# Lab notebook: a minibinder against molybdopterin synthase

The target was the catalytic subunit of a bacterial molybdopterin synthase, an enzyme of molybdenum cofactor synthesis. The binder was an 81-residue minibinder. Everything below, structures and outcomes alike, was computed, not measured: the effects are likely, but they remain a structural model's unverified predictions.

Target sequence: MGEASSKITAKTGADDMIEITECPLSPERVIAKVRSSDCGCVVTYIGLIRNCSEGKPVLSVEYRDPNEDAKNQLQKIADEAKQQWQISHMAISHRIGKLSIGEINLVIAVASAHRIEGFNACQYAVDQFKQRLPTKKLETYQDGSANKRV

Starting design: GKYDENSLSFELEGFTITVFKSGIIVVPPVNPNDENYEYQVATDLDNEDPDYSYFMIKSKKGIRTLRVPKKKIEKKLRLLQ

In silico complex, binder last:
């Protein structure tokens, strides 16, 4: 336990803009991470488990991060959005584990001076999340069938 | 759904309006007509209306304004105290 430990503790708060958790998400907390006095707009996306998917009634959805890489992939998405649009901050929280209908699996919040760049950056993050598949998704339907995203 | 014990909610036009002491959030419906339906919500930048809070809702159908009565928000805030 040397003098180096003091430098480590000073850095931990800087990485909380991207969160992977098994705990229920709080959209209010995610919005608070990006709110600042120099931004006129906050755009929020809240993704929740809907009662119907693929034309079938949903029972549950499970997300897994077996390679422990989802946080890094989400950070890359946020960095790319900042490179393409003039936004101040972007926060992304993704809930993993087994989720029921109405539970929130993804929250994205973007702070910007104007709503257009906020909408664009937020949409980019949503689209890239779905395209890159940073977590493994298993969707179970009420008829007992399942659909797996690997 | 509920996000923590320090909030109260009401329904408006299919959205769930959740009130915290620190602010409000607008939660999209569980039952959209389109299974690929997505909502983004932006705060109305210059709204000083005494009766309503305004939110811009972007979806595949376009952008529209959701008007949330301030009296309903204030009622929930008083119950949180």

In the starting pose, the binder lay across target helices and an exposed strand. On its strand 4, Q40 sat on the target's F119 and C122 and hydrogen-bonded to Q123, A42 rested on F119, and the backbone of V41 paired with that of T44. On strand 3, I25 covered P27 and E28, while P28 met I46 and L48. The loop from V30 to E38 ran past L48, R50 and N51, ending with a salt bridge from E38 to K130. L45, in another loop, touched G40 and C41.

Each design below changed the parent, meaning the best design so far.

## 1. I25M, Y37I, Q40N

Tried I25M, Y37I and Q40N; binding to the target drops sharply, per model. The parent stayed as it was. I25 had covered the target's P27 and E28, Y37 had only grazed R50, and Q40 had held F119, C122 and Q123. The model gave no trustworthy placement for the new side chains, so the loss can't be assigned to one swap. Asparagine is shorter than glutamine, and may have filled the space by F119 less well.

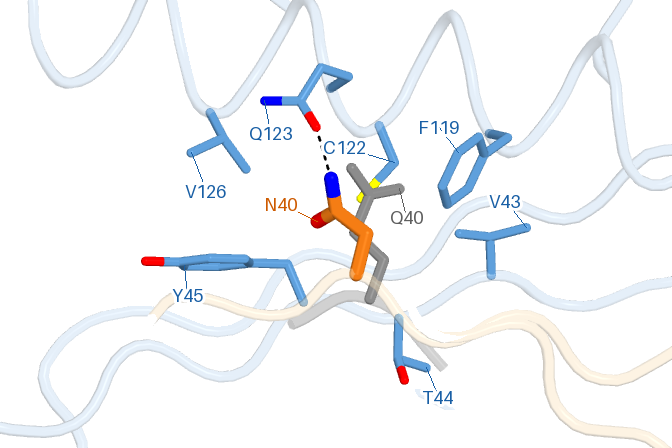
Close-up of Q40N, with the old side chain gray, the new one orange, and target residues including F119, C122 and Q123 blue. Throughout, dashed lines are the polar contacts of just the one model drawn; the text follows the consensus of the predictions, so the two can differ.

## 2. E38D, T43E, R67K

With E38D, T43E and R67K applied, binding to the target is presumably enhanced. This design became the parent. In the loop, D38 gave up the salt bridge to the target's K130 and only brushed Y45. On strand 4, E43 formed a salt bridge with R35 and a backbone pairing with V42, where T43 had made only slight contact. K67, like R67, lay off the interface. The likeliest help was E43's negative charge facing positive R35, though the three swaps were never separated.

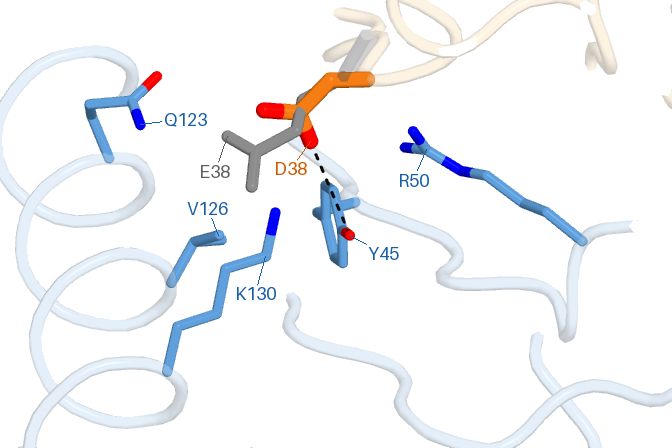
Close-up of E38D, with target residues including Y45 and K130.

## 3. E43D, L45V

With the parent as the baseline, E43D plus L45V keeps predicted affinity for the target about level. The parent was kept. D43 held on to the salt bridge with the target's R35 and the backbone pairing with V42, and its side chain added a hydrogen bond to V42's backbone. V45, in the loop after strand 4, lost L45's contacts with G40 and C41. Aspartate and glutamate carry the same charge, which probably made the first swap a mild one.

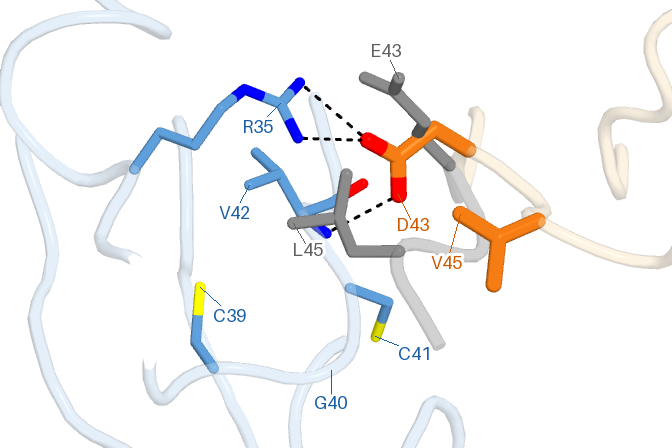
Close-up of E43D and L45V, with target residues R35, C39, G40, C41 and V42.

## 4. E5D, Q40R, V41I

The outcome of E5D, Q40R and V41I is a large predicted loss of binding to the target. The parent was kept. Residue 5 was clear of the target before and after. R40 still lay on the target's F119 and C122 and still hydrogen-bonded to Q123, and I41 kept its backbone pairing with T44. The contacts on strand 4 therefore don't explain the size of the fall, and no single swap can be blamed.

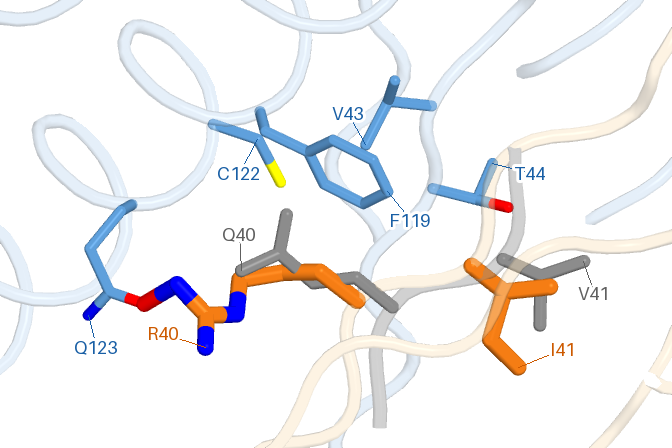
Close-up of Q40R and V41I, with target residues V43, T44, F119, C122 and Q123.

## 5. F20Y, A42Y

Tried F20Y and A42Y; binding to the target drops sharply, per model. The parent was kept. On strand 2, Y20 lay against the target's E28 just as F20 had. On strand 4, A42 had touched only F119, whereas Y42 spread over C41, V43, R115 and F119. More contact did not bring a better prediction. Tyrosine is far larger than alanine, and may have been too bulky for this close-packed spot.

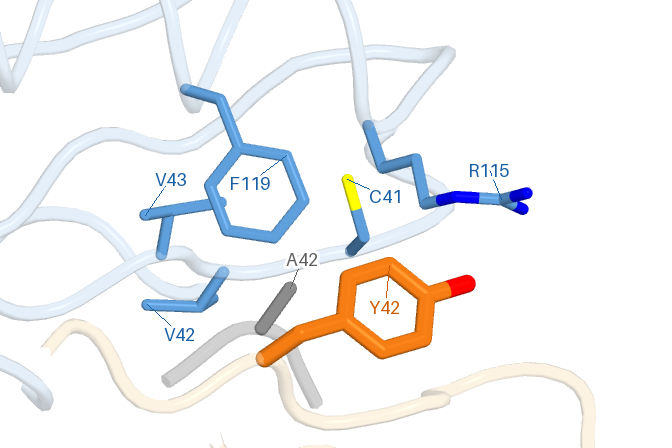
Close-up of A42Y, with target residues C41, V42, V43, R115 and F119.

## 6. P32Q, D38F

With P32Q and D38F applied, binding to the target is presumably reduced. The parent was kept. Both positions are in the loop. P32 had paired by backbone with the target's N51, but Q32 only grazed L48, R50 and C52. D38 had brushed Y45, while F38 turned to V126. The nearby E35 also lost its backbone hydrogen bond to R50. One possible factor is that phenylalanine removed a negative charge from the neighborhood of the target's positive K130.

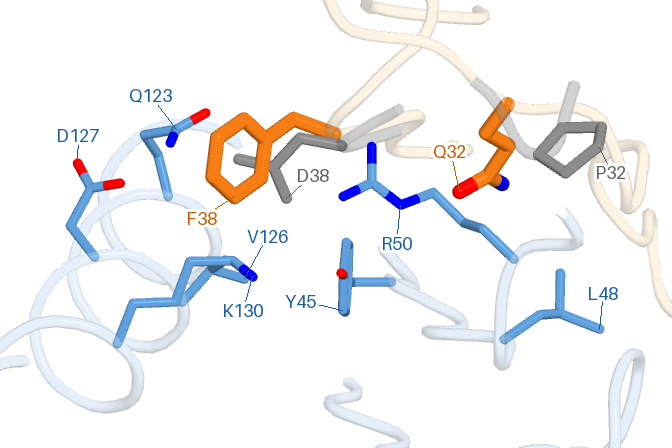
Close-up of P32Q and D38F, the old binder laid onto the new pose, with target residues including L48, R50, V126 and K130.

## 7. F20L, E43L, D44L

With the parent as the baseline, F20L, E43L and D44L together greatly lower predicted affinity for the target. The parent was kept. F20 had covered the target's E28, E43 had bridged to R35, and D44 had lightly touched G40. None of the three leucines could be placed with confidence, so their contacts can't be read. Leucine is uncharged, so losing the attraction between E43 and R35 is a plausible part of the fall.

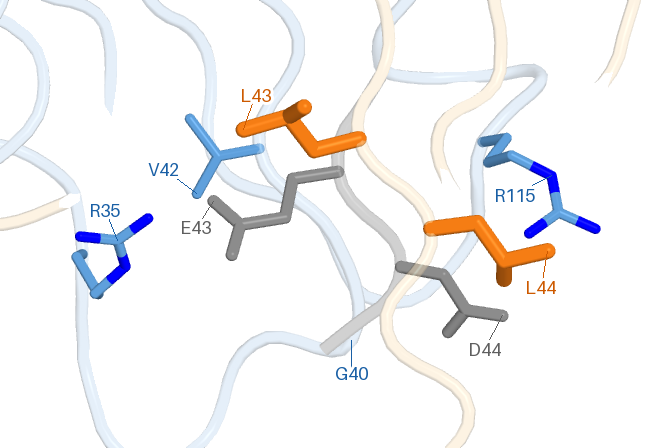
Close-up of E43L and D44L, the variant laid onto the earlier design's pose, with target residues R35, G40, V42 and R115.

## 8. I25V, D34Y, Q40L

The outcome of I25V, D34Y and Q40L is no real change in predicted binding to the target. The parent was kept. V25 still covered the target's P27 and E28. Y34, in the loop, lost D34's faint touch on R50. L40 gave up the hydrogen bond to Q123 but lay on Y45, F119, C122 and Q123. Leucine's nonpolar surface against those side chains may have made up for the missing hydrogen bond.

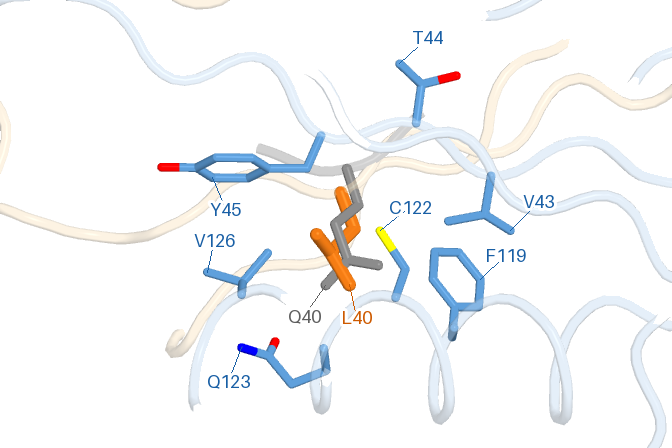
Close-up of Q40L, with target residues including Y45, F119, C122 and Q123.

## 9. F20V, E35D

Tried F20V and E35D; binding to the target holds steady, per model. The parent was kept. The smaller V20 still reached the target's E28 from strand 2. In the loop, D35 lost the hydrogen bond that E35's backbone had made to R50. Other loop contacts shifted too: Y37 moved onto R50 and D38 onto Y45. Aspartate keeps glutamate's charge, which may be why the swap at 35 cost so little.

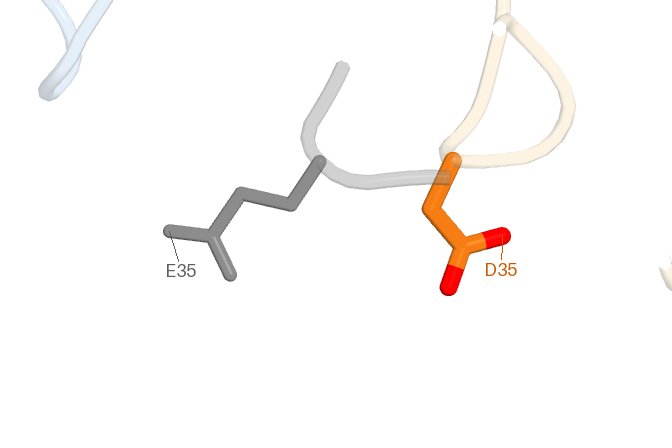
Close-up of E35D, the old binder laid onto the new pose, with no target residue close enough to be drawn.

## 10. N36K, Y37Q

With N36K and Y37Q applied, binding to the target is presumably maintained. The parent was kept. K36 grazed the target's R50 much as N36 had. Y37 had lain on L48, and Q37 made no steady contact. D38, next along the loop, settled against Y45. Glutamine lacks tyrosine's aromatic ring, so the ring's contact with L48 was probably worth little here.

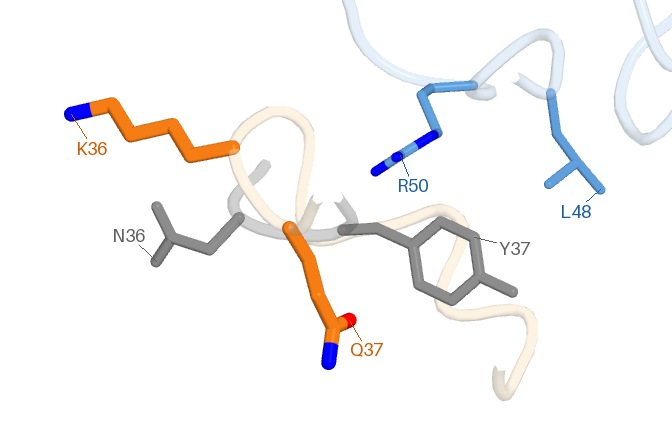
Close-up of Y37Q and N36K, with target residues L48 and R50.

## 11. I24F, E35W

With the parent as the baseline, I24F plus E35W lowers predicted affinity for the target. The parent was kept. On strand 3, neither I24 nor F24 made steady contact. In the loop, W35 lay on the target's C52 but lost E35's backbone hydrogen bond to R50. L45 and D38 gained contacts with C39 and Y45, without rescuing the prediction. Tryptophan is bulky and uncharged, perhaps a poor replacement for an acid near positive R50.

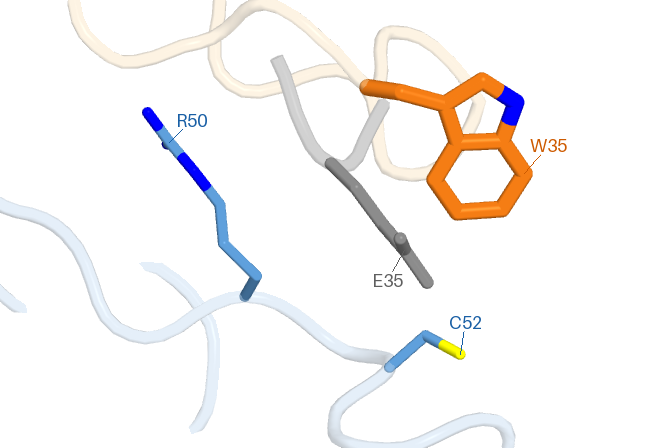
Close-up of E35W, with target residues R50 and C52.

## 12. F20Y, I25F

The outcome of F20Y and I25F is a predicted loss of binding to the target. The parent was kept. Y20 stayed on the target's E28. F25 kept I25's hold on P27 and E28 and extended to I31 and I46. Meanwhile the loop lost two hydrogen bonds, from P32 to N51 and from E35 to R50. The added contacts plainly don't explain a decline; phenylalanine's larger size may have suited this part of strand 3 poorly.

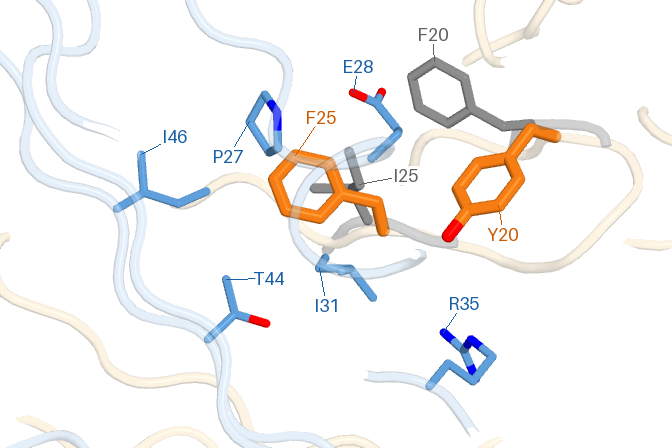
Close-up of I25F and F20Y, with target residues P27, E28, I31, R35, T44 and I46.

## 13. I24A, V41N, E43V

Tried I24A, V41N and E43V; binding to the target drops sharply, per model. The parent was kept. A24, like I24, made no steady contact, and N41 kept the backbone pairing with the target's T44. V43 kept its backbone pairing with V42 but lost the salt bridge to R35. Valine has no charge to offer that arginine, a likely contributor, though the other two swaps can't be cleared.

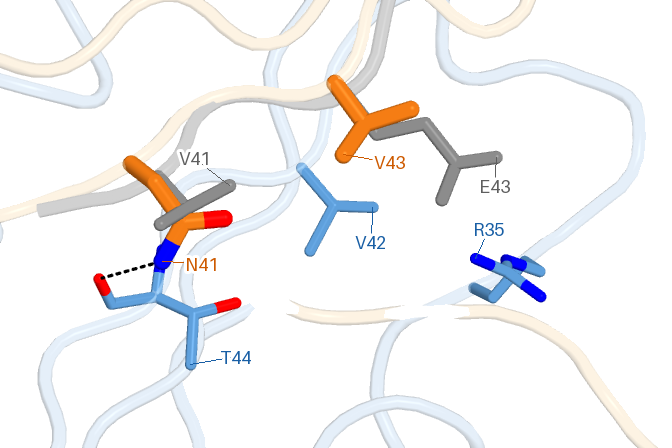
Close-up of E43V and V41N, with target residues R35, V42 and T44.

## 14. Y39F, E43L

With Y39F and E43L applied, binding to the target is presumably much reduced. The parent was kept. F39 still only grazed the target's T44 and Y45, with a light touch on I46. L43 held the backbone pairing with V42 but not the salt bridge to R35. I25 also let go of E28. As leucine is uncharged, the lost attraction to R35 is the readiest explanation, though Y39F came along with it.

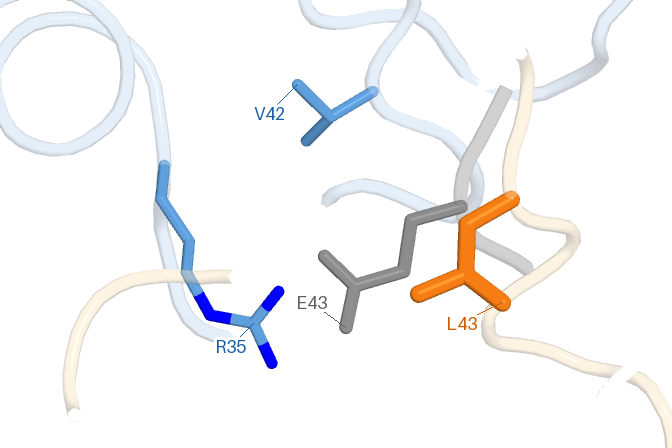
Close-up of E43L, with target residues R35 and V42.

## 15. N33H, D38V, A42D

With the parent as the baseline, N33H, D38V and A42D together greatly lower predicted affinity for the target. The parent was kept. N33 had grazed the target's N51, D38 had brushed Y45, and A42 had sat on F119. The replacements had no reliable placement, so their contacts stay unknown. A42D put a charged group where a small nonpolar one had faced an aromatic ring, a plausible source of trouble.

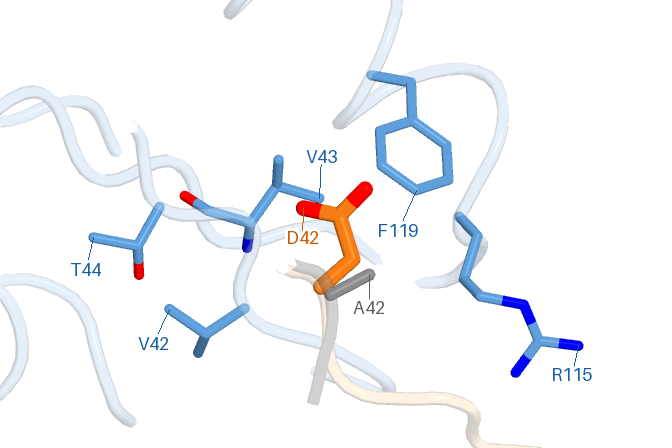
Close-up of A42D, the variant laid onto the earlier design's pose, with target residues V42, V43, T44, R115 and F119.

## 16. I25F, E43D

The outcome of I25F and E43D is a predicted loss of binding to the target. The parent was kept. F25 again covered the target's P27, E28, I31 and I46. D43 kept the salt bridge to R35 and the backbone pairing with V42, and added a side-chain hydrogen bond to V42's backbone. Since E43D had been part of a level pair before, the bulkier F25 is the likelier burden, though this pair doesn't prove it.

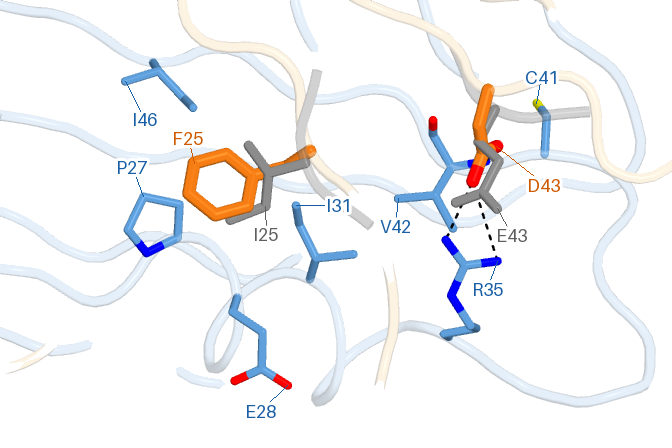
Close-up of I25F and E43D, with target residues including P27, E28, I31, R35 and I46.

## 17. P28I, Y37A

Tried P28I and Y37A; binding to the target rises, per model. This design became the parent. In the previous parent, P28 had made no steady contact; I28 lay on the target's I46. A37 gave up Y37's contact with L48. Elsewhere on strand 3, I24 moved onto E28, I31 and A32, while I25 left P27 and E28. Isoleucine's nonpolar side chain suits I46, a probable source of the gain, but the two swaps were not tested apart.

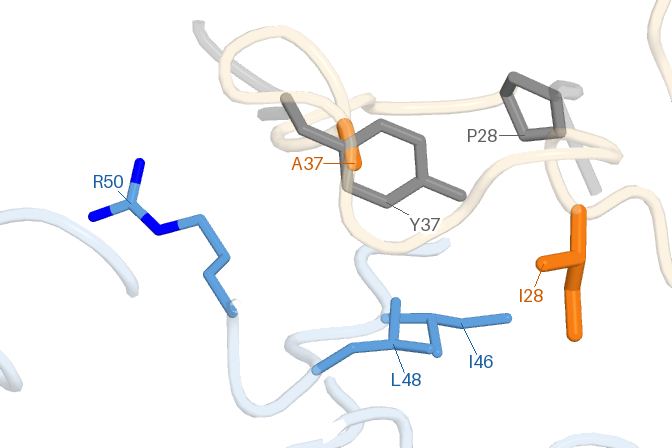
Close-up of Y37A and P28I, with target residues I46, L48 and R50.

## The best design

The best design was the last parent, carrying P28I, Y37A, E38D, T43E and R67K. It was predicted to bind far better than the starting design, in a pose the model held with confidence.

Best design: GKYDENSLSFELEGFTITVFKSGIIVVIPVNPNDENADYQVAEDLDNEDPDYSYFMIKSKKGIRTLKVPKKKIEKKLRLLQ

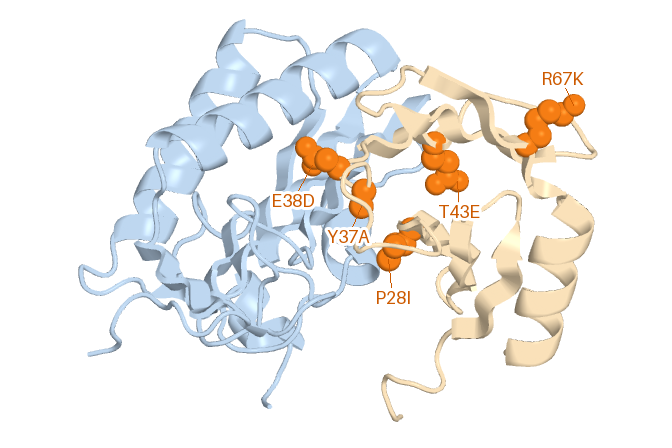
The whole final complex, target pale blue and binder pale orange, with the side chains that differ from the start as orange spheres.

## What this target wants from a binder

The predictions favor a strand 4 that lies along the target's edge strand. Position 41 contributed through its backbone, and valine was the safe choice: isoleucine and asparagine kept the pairing with T44 but came in groups that lost heavily. Position 42 favors a small, nonpolar alanine against F119, since tyrosine and aspartate both appeared in large losses. Position 40 needs a side chain that covers F119 and C122. Glutamine did this, and leucine was tolerated in a level group, while asparagine and arginine came with large losses.

Position 43 favors an acid near R35. Aspartate kept the salt bridge, while leucine and valine always came with large losses. Some doubt remains, because the swaps were grouped and the best design's pose shows E43's backbone pairing with V42 but no steady salt bridge.

On strand 3, nonpolar side chains of moderate size are favored: isoleucine at 28 against I46, and isoleucine or valine at 25. Phenylalanine at 25 gained contacts, yet fell short in both pairs.

In the loop, position 38 favors an acid, which in the best design reached both Y45 and K130; phenylalanine and valine there came with losses. Position 37 needs no large aromatic, as glutamine and alanine both served. Position 35 tolerated aspartate, but tryptophan came with a loss.

Above all, avoid bulk or misplaced charge at 42 and uncharged side chains at 43, and don't take extra contacts alone as a sign of better binding.